Q: What surface does the nanobody cover on this target, a MobA-like NTP transferase domain-containing protein from Bacteroidota?

Target sequence: MKNSETAIVILAAGSSSRLGSPKQLLHFKGKTLLQNVIDEALKVTENVIVVVGDENLEILKEIRNAEFIQNKKWETGMGSSVTEGLKFILKTFPHINQCIFSVCDQPFLTFDIFIKLIELKESSHKKIVACQYSETTGVPVLFDKKYFPELLSLYGNEGAKTLLKRFSDDVATVDFQKGSVDIDTADDYEKLEKYQI

Starting nanobody: QVQLVESGGGLVQAGGSLRLSCTASGRTLSTYGSAWFRQAPGKEREFLATVIFSRGRTYYMDSVKGRFTISRDKGKNTVYLQMDSLKPEDTAVYYCTAVDRDDTDVQYWGQGTQVTVSS

Structure prediction before any mutation:
């Protein structure tokens, strides 16, 4: 059965000005980028929450099978979406003891990455598990409830990545080299579309 | 302003049933779902169950799973907690809650309804 103590928060509140349209709604393999990530997350847990921006009403209409919240503070930075998503989770499902944060612009993200994060947390006894790709660590990232107070304190330009550096002794990493592929520009999307032929 | 109102509490014999209701009063803002908590004398508040409105998904704590059922009547904008096979240990004040859809810092709580289960 699916893991009932894990929540997955999909951060989907960002601007898409470089693309001229919401990247969350771009298609890959017959679904929107957002719905692809939702569907992969739902293979792991029923506790999937999408955080969207205030002015993305078309995105709301396209979300299927997952709960969502609107982050009215999205313009203050990515940290506000992490905080708003976690606040909702803790008020609605207080039994959650770990949370994965993910984005929708990594088209090659599959549910096995989420499973590896959960499994490595248990086997390593580390309380933060991040993905490693290229020369960086990043999303998706799992945090044990030990770090929920730190996540709720994020503001301004601080993101979850600040915690990876601050608490590096408690971080393990999962290899996810295709995680370095993300969609930010029209050129990125054109390259992605070629994989669909 | 939005206030949640619980009703349906009272005195019942062990093994009996009660159905609690939770309704918003005043102008109702959109909420994502509703949850039930309880607090017995001298104990900390205990989460029991939740329902999320868009998909109707429910979750129950093990202490009440199989005995309690949370549900929603969308037409009446009411959430219910059906409590069956009640035990003296279920004696508590029961509260419903909801999280505002427009502001996650805002969580609505009812005033509570007393449930007393006699042996």

A: It spans a target strand carrying I69 and Q70, the adjoining loop residue E67, a helix bearing F88, K91 and T92, and the loop from F93 to H95. Numbering runs sequentially along each chain, without an antibody scheme. All structures and effects here come from a prediction model and its interface score, and none is confirmed by experiment. Each step mutates the template, the best binder so far.

Q: The first step is S54T in CDR2, where serine hydrogen-bonds to target E67. What happens?

A: It is superior by the score and becomes the template. Threonine keeps the bond and also touches target F68, probably because it retains the hydroxyl while adding a methyl group.

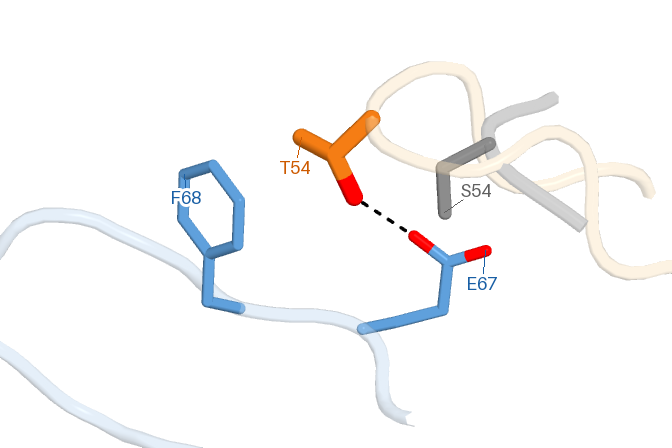
S54T beside target E67 and F68, with the old side chain gray, the new one orange and target residues blue. In every panel, a dashed line is a polar contact in that particular model; the text follows the consensus of the predictions, so the two can differ.

Q: What about D102V in CDR3? The aspartate forms a salt bridge with target K72.

A: This is expected to reduce affinity. Valine only grazes K72, and binder Y32 loses its bond to the target Q70 backbone. Giving up the charge pair plausibly costs this template.

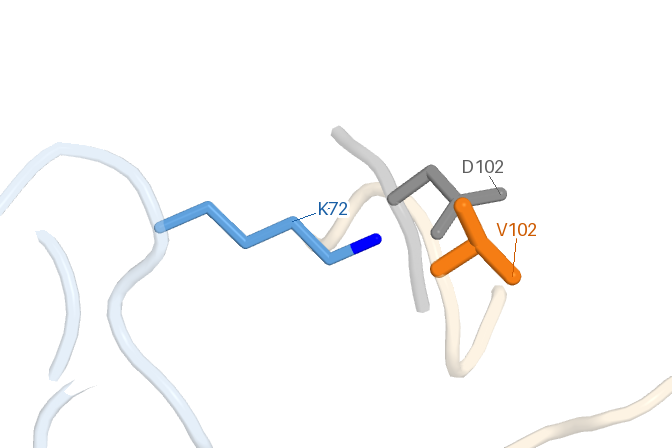
D102V with target K72.

Q: In CDR2, I52 rests against target E67, F88, T92 and F93. How does I52T fare?

A: It is inferior by the score. Threonine gains a hydrogen bond to E67 and stays against F93, but loses F88 and T92. In this setting, the bond apparently does not repay the lost packing.

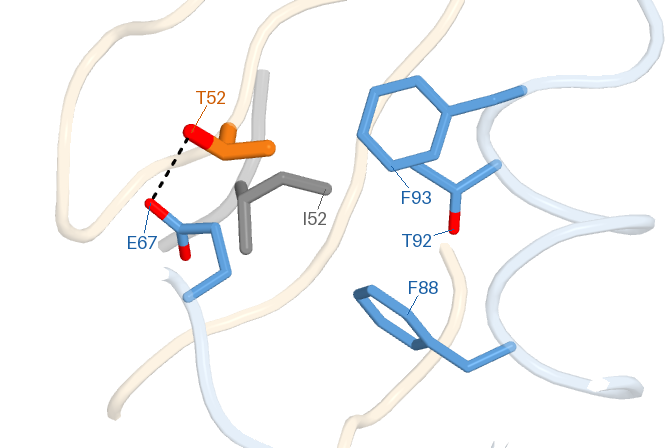
I52T among target E67, F88, T92 and F93.

Q: Next is T31I+R57T+R101A. T31 in CDR1 has no lasting contact, R57 in CDR2 makes a salt bridge to target E46 and contacts E67, and R101 in CDR3 brushes target Q70.

A: The combination is expected to reduce affinity. T57 bonds to E67 but leaves E46, I31 stays uninvolved, and A101 just reaches target K72. The missing E46 interaction may contribute, though no mutation is isolated.

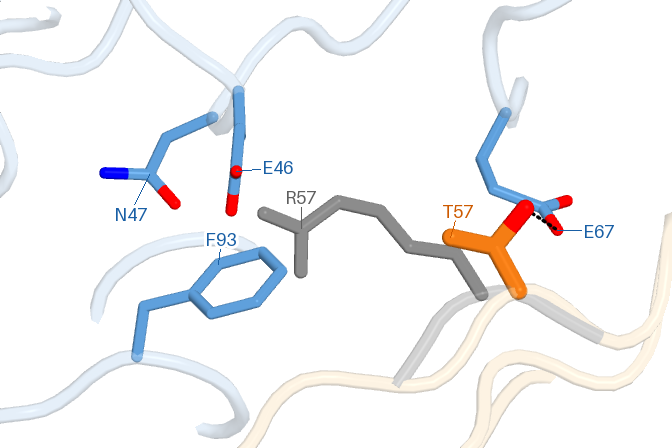
R57T near target E46, N47, E67 and F93.

Q: Q107 in CDR3 lies against target K91 and hydrogen-bonds to its backbone. What does Q107L do?

A: It is far inferior by the score, and the model finds no reliable binding arrangement. Leucine's side chain cannot hydrogen-bond, which suggests that the glutamine amide helps hold CDR3 against the helix.

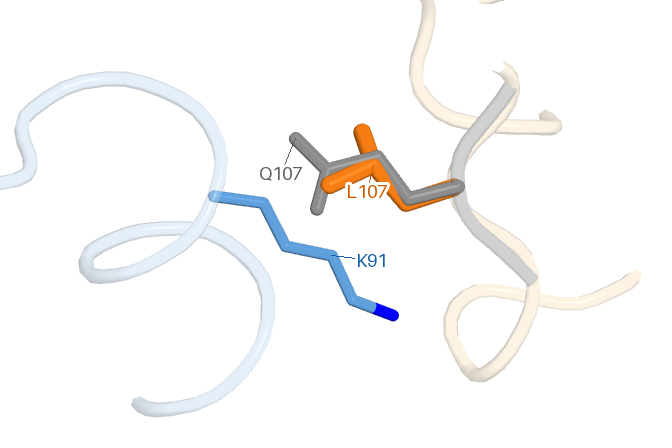
Q107L next to target K91.

Q: And Y32F in CDR1? The tyrosine touches target I69 and F88 and bonds to the Q70 backbone.

A: It is about level by the score, so the template stays. F32 holds no persistent contact, but binder R101 and T104 now reach target F88, perhaps compensating.

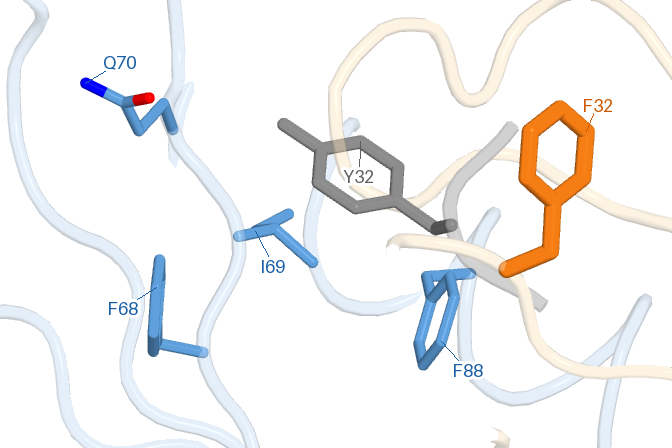
Y32F near target F68, I69, Q70 and F88.

Q: Now take Y32L+T50S+Y59F. Y32 has those same contacts. In CDR2, T50 bonds to the target T92 backbone and touches F93, while Y59 meets target F93 and H95, bonding to the latter.

A: This is expected to reduce affinity sharply, and no trustworthy complex emerges. Removing two bonding hydroxyls and trimming T50 may loosen several contacts together, but the effects cannot be separated.

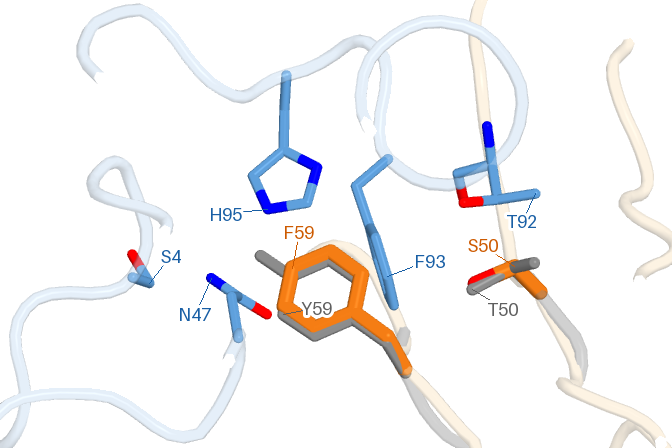
Y59F and T50S, overlaid on the template's pose, with target S4, N47, T92, F93 and H95.

Q: V106 in CDR3 only skims target K91. What comes of V106Y?

A: By the score, it is inferior. The ring gains no real contact, while CDR2 loses backbone bonds to target E67 and a bond to H95. The local contacts do not explain those distant losses.

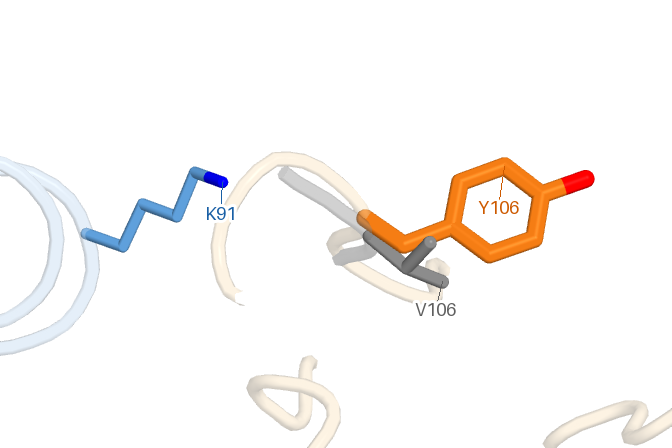
V106Y beside target K91.

Q: Consider I52N+T54Y+R55I+T104W. I52 sits against target E67, F88, T92 and F93. T54 and R55 contact target E67 and F68, with R55 also bonding to the L60 and I63 backbones. In CDR3, T104 bonds to target E84 and K91 and touches K87.

A: A large drop in affinity is expected, with no dependable placement of the binder. Two bulky rings and the removal of several polar groups could disrupt both loops, though no single cause stands out.

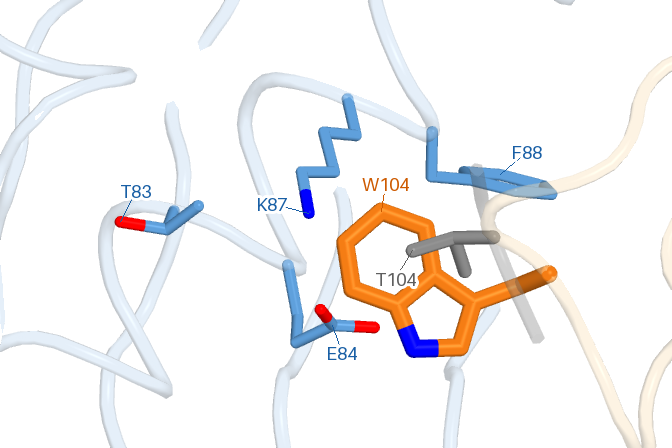
T104W, overlaid on the template's pose, with target T83, E84, K87 and F88.

Q: How about Y32F+I52T+R57S? Y32 contacts target I69, Q70 and F88, I52 has the same four partners, and R57 engages target E46 and E67.

A: It is superior by the score, and all three mutations enter the template. The pose shifts: T52 bonds to E67, S57 bonds to E46, and T54 settles against target N65 and A66, while F32 has no regular partner. Y32F alone changes little and I52T alone is inferior, so the gain seems to need R57S or the combination. Shorter polar side chains may let CDR2 reseat around the two glutamates.

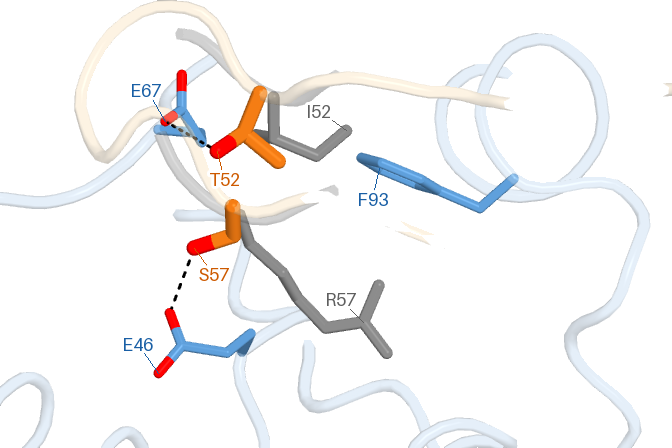
I52T and R57S with target E46, E67 and F93, the old binder overlaid on the new pose.

Q: What of T54S+Y59R+D105G? T54 now contacts target N65, A66 and E67, Y59 leans on target S4 and H95, and D105 in CDR3 pairs with target K73 and K87, though close to E84.

A: The result is far inferior by the score and lacks a credible docked structure. It reverses the favorable S54T, removes an aromatic ring and deletes a charge that pairs with two lysines. Any of these could contribute.

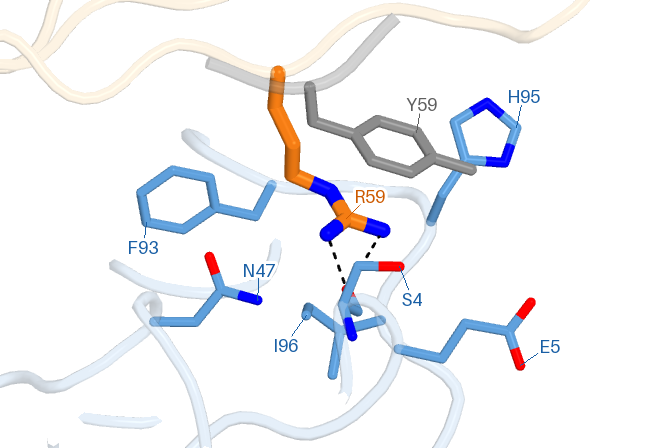
Y59R near target S4, E5, N47, F93, H95 and I96.

Q: Binder F32 has no sustained contact with the target. Does F32I matter?

A: Affinity is expected to stay about the same, and the template is kept. Isoleucine makes no lasting contact either, so this position appears to contribute little in this pose.

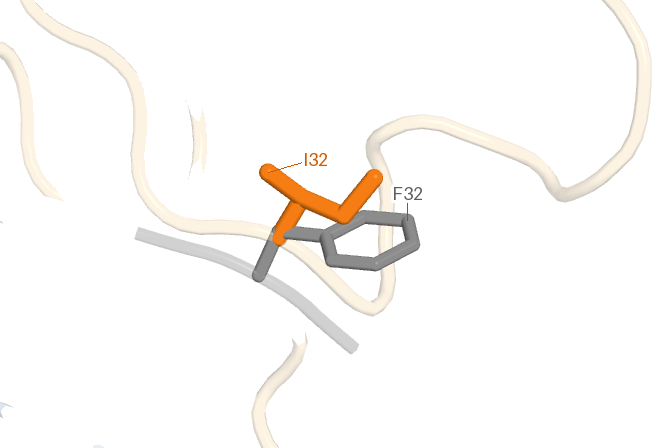
F32I, with no target residue near enough to draw.

Q: Its CDR1 neighbor G33 lightly touches target T92. What follows from G33A?

A: The mutation is inferior by the score. Alanine meets target F88 and T92, and binder D105 gains a backbone bond to target K91, so the contacts leave the decline unexplained.

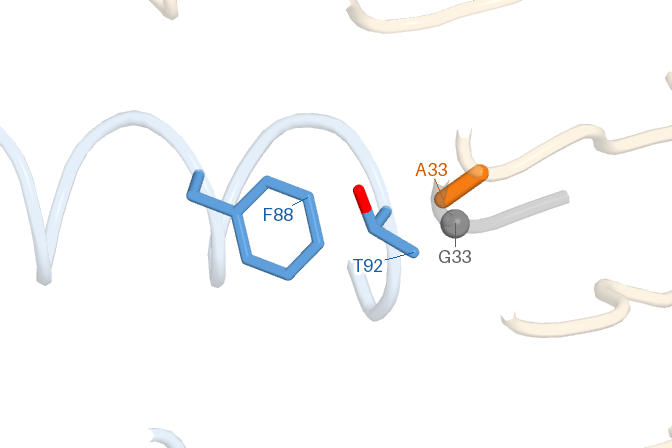
G33A facing target F88 and T92.

Q: Then comes T52I+F53W+R101A+Q107L. T52 bonds to target E67 and touches F93, and its neighbor F53 grazes E67. R101 lies along target F68 and I69, sharing a backbone bond with Q70, and Q107 touches target K91.

A: Affinity is expected to fall steeply, and the model cannot place the binder with confidence. Q107L alone has that effect on an earlier template and may suffice here, so little can be inferred about the others.

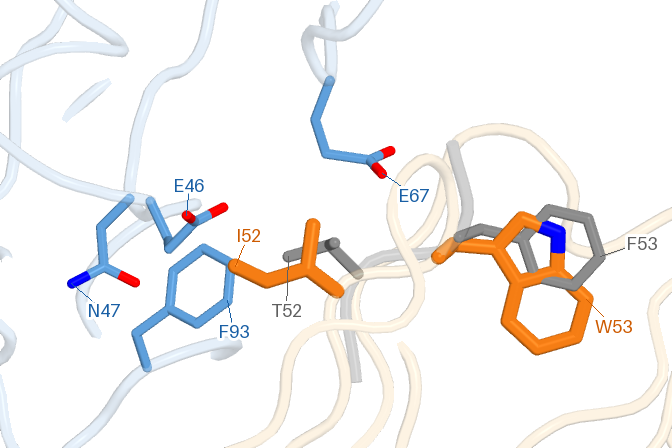
T52I and F53W near target E46, N47, E67 and F93.

Q: What does R55K+S57Y+Y59S give? R55 forms a salt bridge with target E46, bonds to N65 and E67, and touches L42. S57 bonds to target E46, and Y59 rests on S4 and H95.

A: It is far inferior by the score, without a convincing pose. Lysine keeps the charge but lacks arginine's branched set of hydrogen-bond donors. That could matter, as could adding a ring at 57 or removing one at 59.

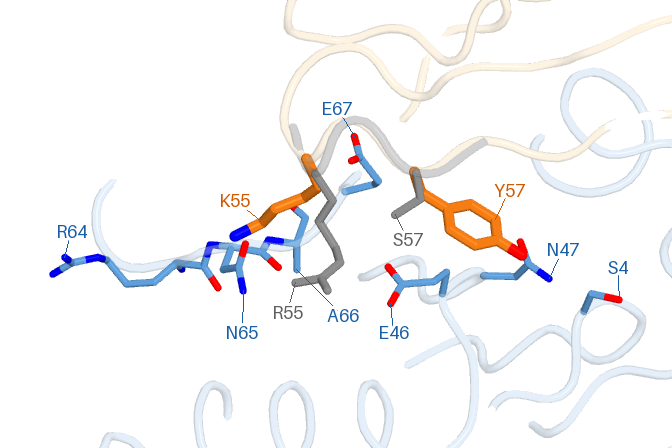
R55K and S57Y, overlaid on the template's pose, with target S4, E46, N47 and R64 through E67.

Q: Take G33Y+S57T+D102V+V106P. G33 is in faint contact with target T92, S57 bonds to target E46, D102 brushes target Q70 and K72, and V106 has no consistent partner.

A: This is expected to enhance affinity greatly and becomes the template. Y33 lies against target E67, F88 and T92, and hydrogen-bonds to E67 and the F68 backbone. T57 keeps the E46 bond, V102 touches Q70, and P106 stays out of contact. Binder D103 now pairs with target K72.

Tyrosine plausibly bridges the helix and strand as alanine cannot, but no mutation is isolated. D102V may cost less here because D102 has already lost its salt bridge.

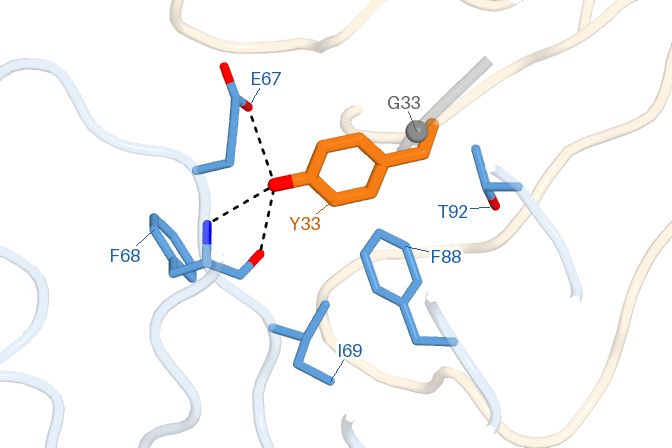
G33Y among target E67, F68, I69, F88 and T92.

Q: How does A35M+V99I+D103M compare? A35 in CDR1 skims target T92. In CDR3, V99 contacts target F88 and K91, and D103 has the K72 salt bridge.

A: It is far inferior by the score. M35 meets T92, I99 keeps both partners, and M103 touches K72 without a charge pair. Meanwhile, binder Y33 loses T92, and framework residues F37 and F47 lose target P94 and H95, respectively. Extra bulk may displace these contacts, compounding the lost salt bridge.

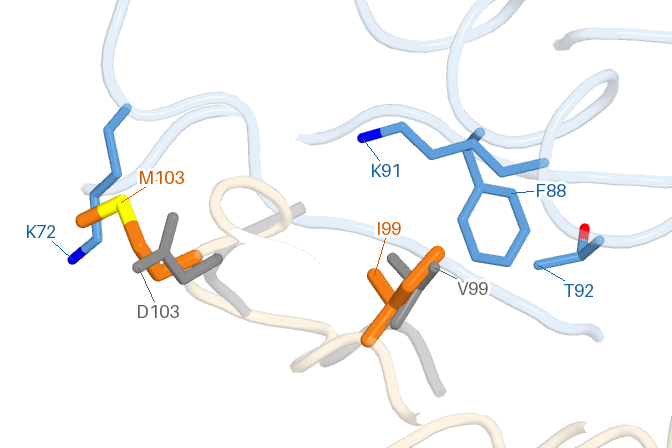
V99I and D103M with target K72, F88, K91 and T92.

Q: And Y33K+R55T+Y59S+T104Y? Y33 links target E67 and F68 to F88 and T92, R55 engages target L42, E46, N65 and E67, Y59 touches target S4 and H95, and T104 contacts target I69 and K91.

A: A large loss of affinity is expected, and no well-defined complex is predicted. Replacing four interface residues at once probably removes too much support, although their shares are unknown.

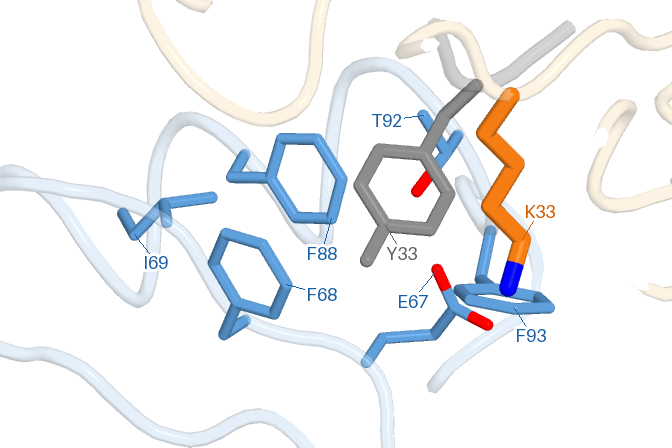
Y33K near target E67, F68, I69, F88, T92 and F93.

Q: Which design is best overall?

A: The template carrying Y32F+G33Y+I52T+S54T+R57T+D102V+V106P relative to the start. It is far superior to the starting nanobody by the score, with a confidently predicted interface.

Final nanobody: QVQLVESGGGLVQAGGSLRLSCTASGRTLSTFYSAWFRQAPGKEREFLATVTFTRGTTYYMDSVKGRFTISRDKGKNTVYLQMDSLKPEDTAVYYCTAVDRVDTDPQYWGQGTQVTVSS

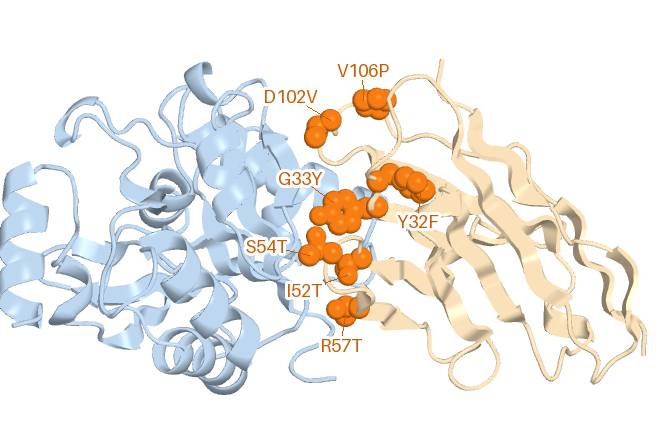
The whole final complex, with the target pale blue, the binder pale orange and side chains that differ from the start as orange spheres.

Q: What does this target want from a binder?

A: The predictions favor hydrogen-bond donors around target E67 and E46: small hydroxyl side chains at binder positions 52, 54 and 57, with arginine at 55. They favor tyrosine at 33, whose ring covers target F88 and T92 while its hydroxyl reaches E67 and F68. Binder F37, F47, T50 and Y59 cover the target loop from F93 to H95. In CDR3, the favored pattern is a compact valine at 99, aspartates at 103 and 105 facing target K72 and K73, and glutamine at 107 bonding to the K91 backbone.

The predictions argue against leucine at 107, alanine at 33, tyrosine at 106, and replacing several established contacts together. Support is most direct for T54 and Q107, which are tested singly. The other favored residues rest on combinations and modelled contacts, and positions 52 and 102 show that a mutation's value can depend on the rest of the binder.